The target is an EfeO-type cupredoxin-like domain-containing protein from the Terrabacteria group.

Target sequence: MAAAPAAHAARAAATKVTIAGFAYSPGTLTVGRGTTVTWTNTDAAPHTVTSEGGGPLRSATLRAGDSYTFTFNSPGTYSYFCTFHPHMHGTVVVR

Starting nanobody (numbered sequentially along the chain): QVKLEESGGGLVQAGGSLRLSCAASERTFNSNSAAWFRQAPGAEREFVAVITPKGDITYYADSVKGRFTISRDNAKVTVYLQMNNLKREDTAVYFCAVGEGRRGSYSGGVDQYWGQGTQVTVSS

The predicted pose of the binder on its target:
């Protein structure tokens, strides 16, 4: 009988960003390569997760309760914003 | 800070049209996205529409898409909601809102400011 796969901390690195109060929380997130980040909108207003410049983040419109996921495989600094609320900014730093 | 005044509400028959206006006291309004929300009696305030500062991007709640149009005239520091083919379900107090960047230069968030609302009543 196989031992349970080591219940070691080998779970996929996964981290949540909450969109609430017209802000991304946390506003700056530092993760390792291979981390999947999930944004969940808890505001009534719609929001997006859209890369500044030519970055890879490009969510659909997130209505209340909607989520967007992205897996970061390349190190770098990934700045993003909401297309409906341009002053609403966040950053993911991937090491 | 910015003050918002909604107007144009009233009583209208189902199938009819109304145009709401929201005039702002400060030209900083023009640098921020503006939105309409509505609240029916006993309900939570719900999103209706949003428009970006330049007016180039709009988004609508599913319940109003195709019937309502948000627009803005930055010279008049005003945002509009054209409401066509009105239904009884559209009866609510309509609120104009604007999001301003939080205090400081480059912040991570936005503060919402609200008008006092204008009543729209759709009769059958």
């Amino acid at each position: 009988m196989a031992a349970a796969p080591a219940a070691h901390a080998a779970r996929a690195a996964a981290t949540k960003v909450t969109i609430a109060g017209f802000a991304y929380s946390p506003g700056t997130l530092t993760v390792g390569r291979g981390t999947t980040v999930t944004w969940t909108n808890t505001d009534a207003a719609p929001h997006t997760v859209t890369s500044e410049g030519g970055g890879p983040l490009r969510s659909a419109t997130l209505r209340a309760g909607d989520s967007y996921t992205f897996t970061f495989n390349s190190p770098g600094t990934y700045s993003y914003f909401c297309t409906f609320h341009p002053h609403m900014h966040g950053t993911v730093v991937v090491r | 800070q910015v003050k918002l005044e909604e107007s144009g509400g009233g009583l209208v028959q189902a199938g009819g049209s109304l145009r709401l206006s929201c005039a702002a006291s400060e030209r900083t309004f023009n640098s921020n996205s503006a939105a309409w929300f509505r609240q029916a009696p006993g309900a939570e305030r719900e999103f209706v529409a949003v428009i970006t500062p330049k007016g180039d991007i709009t988004y609508y709640a599913d319940s109003v898409k195709g019937r309502f149009t948000i627009s803005r005239d930055n010279a008049k520091v005003t945002v509009y909601l054209q409401m066509n083919n009105l239904k009884r379900e559209d009866t609510a107090v309509y609120f104009c809102a604007v999001g301003e960047g939080r205090r400081g230069s480059y912040s991570g968030g936005v503060d919402q400011y609200w008008g006092q609302g204008t009543q729209v009543t759709v009769s059958s």

All structures and binding outcomes described here were computed rather than measured.

## Mutant 1: G99Q

G99Q, in CDR3, came out ahead of the starting design in the prediction. The glycine had made no steady contact, whereas glutamine lay against target F22 and H85 and hydrogen-bonded to H85. Elsewhere, the backbone of binder S31 gained a hydrogen bond to target H87, binder T52 settled against target F84, and binder R102 lost its hydrogen bond to the target G21 backbone. Glutamine probably filled empty space beside the rings while offering histidine a polar partner. This mutant became the baseline.

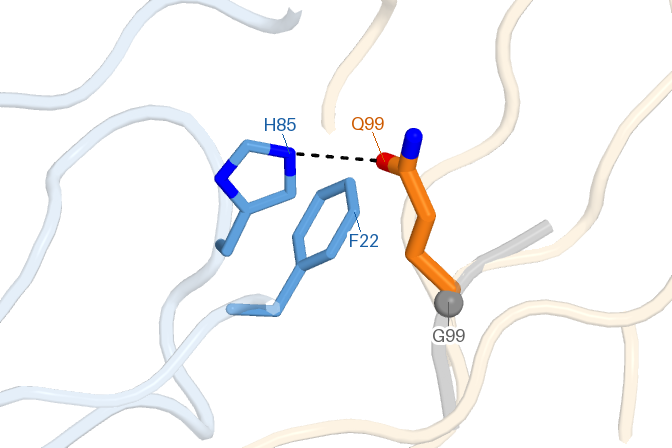
G99Q beside target F22 and H85, with the old side chain gray, the new one orange and target residues blue. Dashes in these pictures mark polar contacts in a single prediction; the text counts only contacts that most of the models share.

## Mutant 2: T58L

With T58L, in CDR2, computed binding stayed about level. Threonine and leucine both only grazed target F84, so the added hydrophobic bulk apparently had little to cover. The baseline was kept.

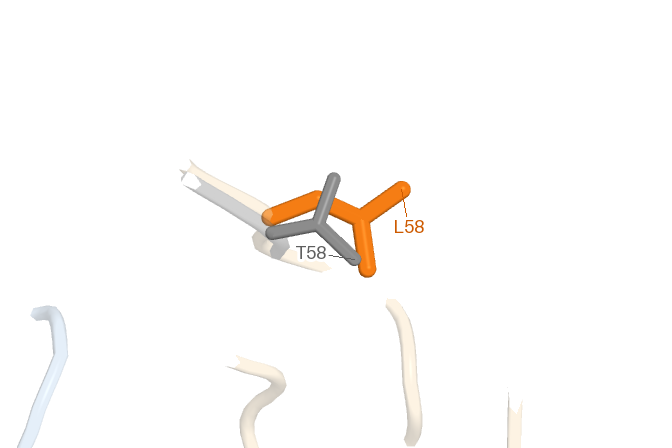
T58L, with no target residue near enough to be drawn.

## Mutant 3: S107G/V110A

The CDR3 pair S107G/V110A was predicted to stabilize the complex. Binder V110 had contacted target F22 and H87, with a backbone-to-backbone hydrogen bond to F22. Alanine still touched F22, but the hydrogen bond moved to target G21. Binder position 107 remained peripheral, brushing target G27 and H89 as serine, and A23, Y24 and H89 as glycine. Binder Y106 also regained a contact with target H89 seen in the starting design.

Smaller residues may have let the loop seat more comfortably, though neither change was tested alone. Both entered the baseline.

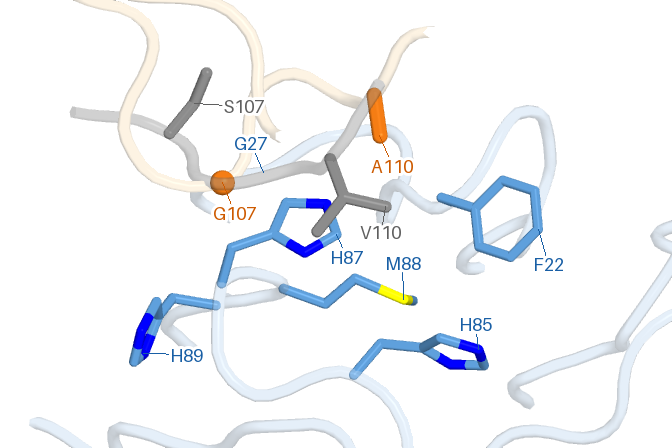
S107G/V110A with target F22, G27, H85, H87, M88 and H89.

## Mutant 4: T52S

Computed binding went down with T52S, in CDR2. Threonine had rested against target F84, while serine barely reached T83 and F84. Serine keeps the hydroxyl but lacks the methyl group, which suggests that nonpolar contact with the phenyl ring was what mattered. T52 stayed.

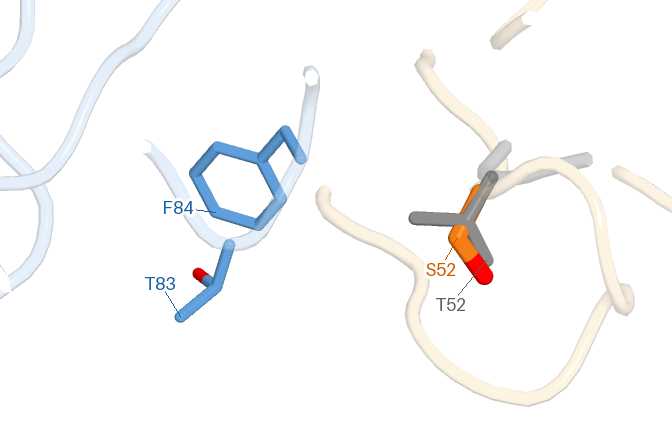
T52S beside target T83 and F84.

## Mutant 5: Y59F/Y106V

Y59F/Y106V was predicted to be tolerated, with no clear gain. In CDR2, phenylalanine covered target P46, T61 and F84 as tyrosine had, so the hydroxyl seemed dispensable. In CDR3, valine gave up the contact that Y106 had made with target H89. The backbone hydrogen bond of binder A110 also shifted from target G21 to F22. Neither change was adopted.

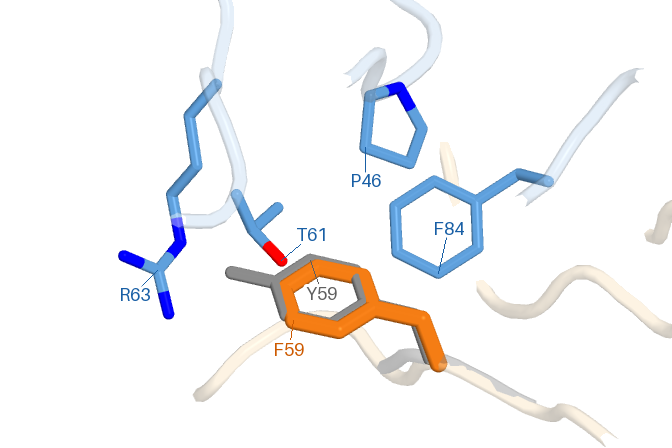
Y59F with target P46, T61, R63 and F84.

## Mutant 6: E100V/G101P

E100V/G101P, in CDR3, was predicted to be advantageous. Neither glutamate nor valine at binder position 100 touched the target steadily. At 101, glycine had only skimmed target H87, whereas proline sat against it. Proline offers a nonpolar surface to the histidine ring and may also have stiffened the loop, but an indirect benefit from replacing the glutamate could not be excluded. The pair joined the baseline.

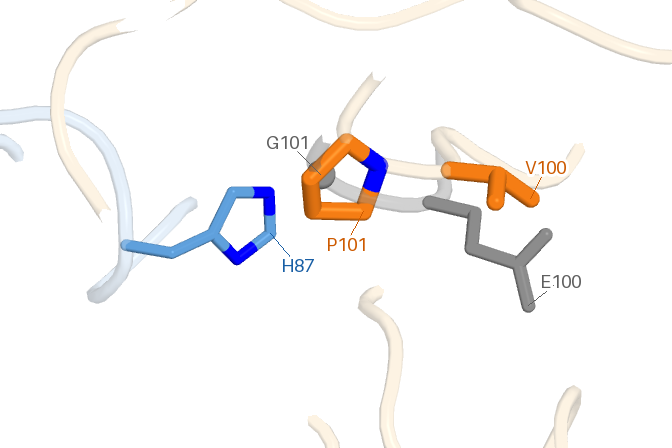
E100V/G101P with target H87.

## Mutant 7: Y59H/Q99M

Y59H/Q99M came out behind the baseline in the prediction. Histidine at binder position 59 still met target P46, T61 and F84, though with a smaller, more polar ring. Binder Q99 had lain against target F22 and H85, but methionine held only F22. A new contact between binder T52 and target P86 evidently did not compensate. Either change could have caused the drop, and both were discarded.

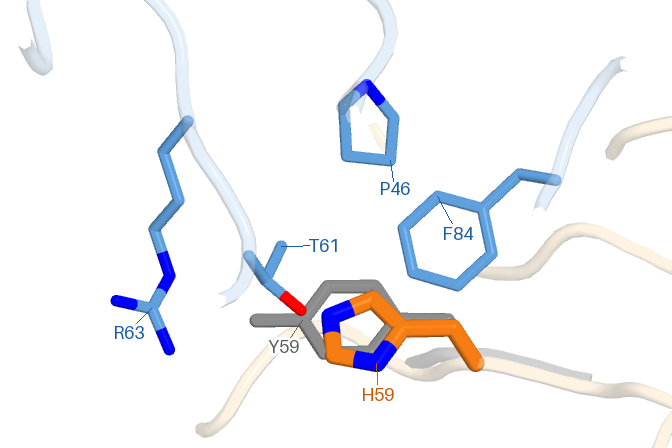
Y59H with target P46, T61, R63 and F84.

## Mutant 8: Y106M

Y106M left computed binding essentially unchanged. Methionine made no steady contact where tyrosine had leaned on target H89. Together with the mutant carrying Y106V, this suggested that the H89 contact contributed little. The baseline stood.

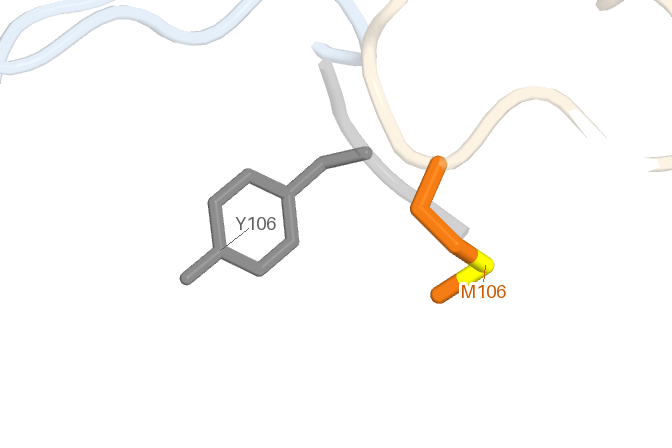
Y106M, with the old binder laid onto the new pose and no target residue close enough to draw.

## Mutant 9: Q99M/G107K

Q99M/G107K was predicted to destabilize the complex. This time methionine at binder position 99 reached both target F22 and H85, as glutamine did. Binder G107 had lightly touched target A23, H87 and H89, while lysine brushed only A23. These similar contacts did not explain the decline. Both mutants carrying Q99M had fallen behind, hinting that the polar amide was useful, although each included another change. The pair was dropped.

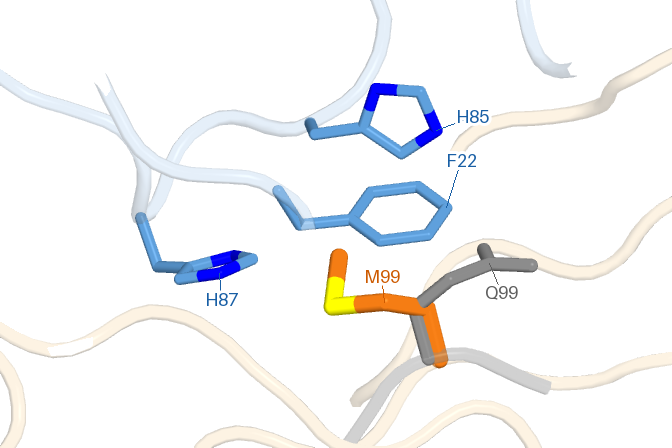
Q99M with target F22, H85 and H87.

## Mutant 10: Y59L/Y106H

For Y59L/Y106H, computed binding went down. Leucine kept the tyrosine's contacts with target P46, T61 and F84, histidine at binder position 106 lost touch with target H89, and the backbone of binder Y60 gained a hydrogen bond to target R63. Since losing the H89 contact had been tolerated before, Y59L was the likelier cause, perhaps because a branched side chain covers this patch less well than a broad, flat ring. Neither change was kept.

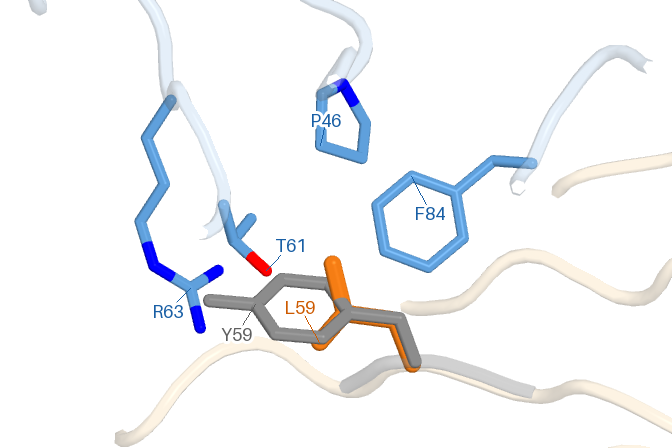
Y59L with target P46, T61, R63 and F84.

## Mutant 11: S33R/T52Q

S33R/T52Q was predicted to be severely damaging. In the baseline, S33 in CDR1 hydrogen-bonded to the backbone of target F84, and binder T52 lay against the same residue. The mutant could not be placed on the target with confidence, so its contacts were unknown. Longer side chains plausibly crowded a site suited to short ones. The baseline was retained.

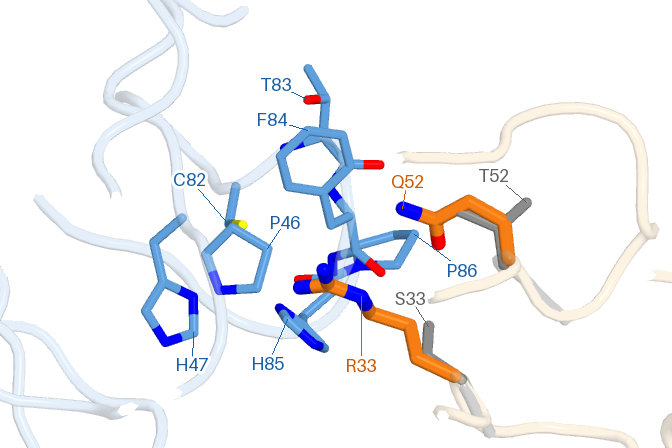
S33R/T52Q laid onto the earlier design's pose, with target P46, H47 and C82 through P86.

## Mutant 12: Y106F/G107D

The prediction put Y106F/G107D about even with the baseline. Phenylalanine only grazed target H87 and H89, loosening the tyrosine's contact with H89. Aspartate brushed target A23 and G27, remaining as marginal as the glycine. This stretch of CDR3 seemed exposed enough to accept a negative charge, but the changes were not carried forward.

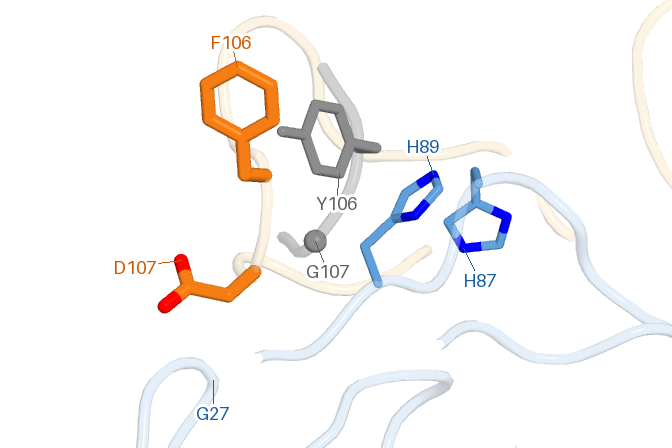
Y106F/G107D with target G27, H87 and H89.

## Mutant 13: I57W/Y59L

Computed binding fell sharply with I57W/Y59L, both in CDR2. Isoleucine had pressed against target F84, but tryptophan found no steady contact, perhaps being too bulky for that space. Leucine again met target P46, T61 and F84. The decline exceeded that of the earlier mutant carrying Y59L, which pointed to an added cost from I57W. Both changes were set aside.

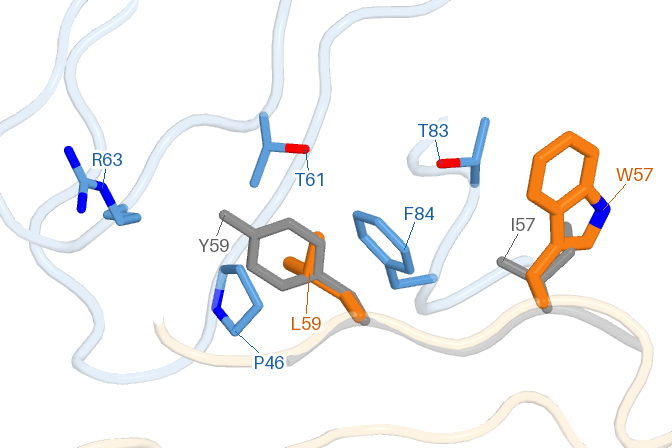
I57W/Y59L with target P46, T61, R63, T83 and F84.

## Mutant 14: N32S/A110P

N32S/A110P came out behind in the prediction. In CDR1, serine lost the asparagine's faint contact with target H87. Proline at binder position 110 still touched target F22, but the alanine's backbone hydrogen bond to target G21 disappeared, and binder Q99 came away from target H85. Proline has no backbone NH to donate and restricts loop geometry, which could account for both losses, although N32S may have contributed. The baseline did not change.

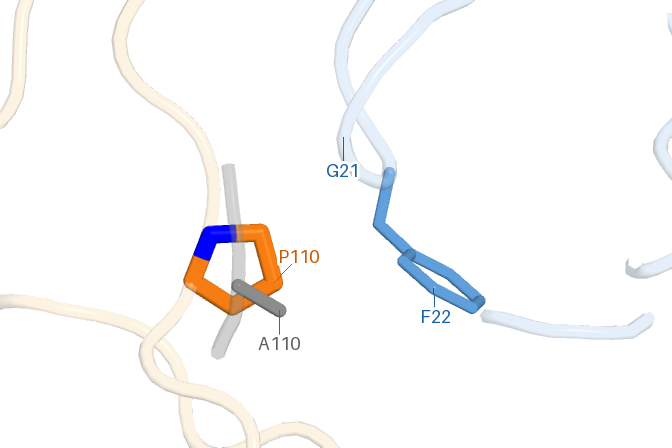
A110P beside target G21 and F22.

## Mutant 15: I57T/P101D

I57T/P101D was predicted to destabilize the complex greatly. Threonine still touched target F84, as isoleucine had. Aspartate preserved the proline's contact with target H87 and even added a hydrogen bond to it. The contacts alone did not explain the result. Less hydrophobic cover for F84, the cost of partly burying a charge, or a looser CDR3 might each have played a part. The mutant was not taken further.

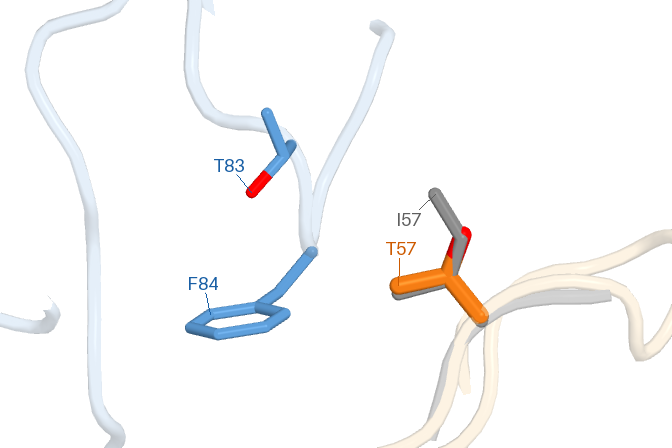
I57T with target T83 and F84.

## Mutant 16: P53M/Q99L

P53M/Q99L finished far behind the baseline in the prediction. In CDR2, methionine lost the proline's slight contact with target P86. Leucine at binder position 99 touched target H87 in addition to F22 and H85, but binder A110 lost both its hydrogen bond to target G21 and its contact with F22. The branched leucine may have displaced that part of CDR3, or removing the proline may have reshaped CDR2. Neither change was retained.

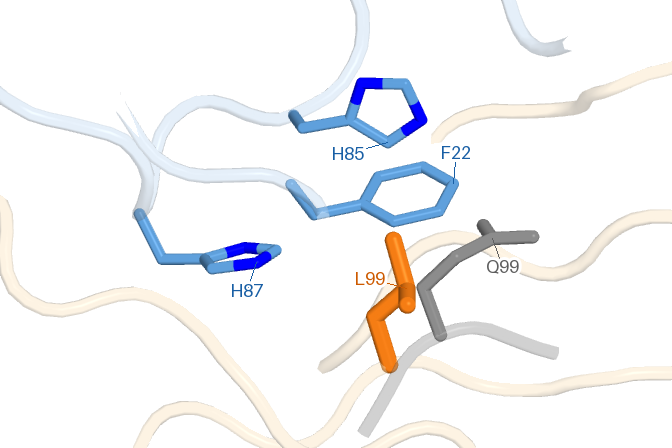
Q99L with target F22, H85 and H87.

## Final design and target preferences

The best design was mutant 6, carrying G99Q/E100V/G101P/S107G/V110A, all in CDR3. It came out far ahead of the starting nanobody in the prediction, and its interface was modelled with confidence.

Final sequence: QVKLEESGGGLVQAGGSLRLSCAASERTFNSNSAAWFRQAPGAEREFVAVITPKGDITYYADSVKGRFTISRDNAKVTVYLQMNNLKREDTAVYFCAVQVPRRGSYGGGADQYWGQGTQVTVSS

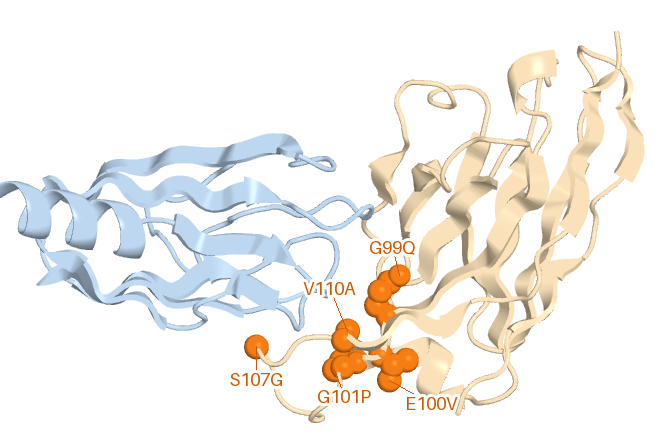
The final complex, with the target pale blue, the binder pale orange and side chains that differ from the start as orange spheres.

The predictions favored close, largely nonpolar cover for target F84, supplied by binder V50, T52, I57 and Y59, with binder S33 hydrogen-bonded to its backbone. The preferred residues were a short polar one at 33, threonine over serine at 52, isoleucine at 57, and tyrosine or phenylalanine at 59, whose ring also covered target P46 and T61. In the framework, binder F37 contacted target A44 and A45, binder F47 met target P46, and binder D62 formed a salt bridge with target R63, though these positions were never varied.

In CDR3, the predictions favored glutamine at 99 against target F22 and H85, although its hydrogen bond to H85 was absent from the final model. The best design also had proline at 101 against target H87 and a small residue at 110 that could hydrogen-bond to the target backbone at G21, with binder A110 and Q112 both touching target F22. Binder positions 58 and 106 looked permissive.

The predictions argued against long side chains at binder positions 33 and 52, tryptophan or threonine at 57, histidine or leucine at 59, methionine or leucine at 99, aspartate at 101 and proline at 110. These warnings all came from paired changes, so individual blame remained uncertain.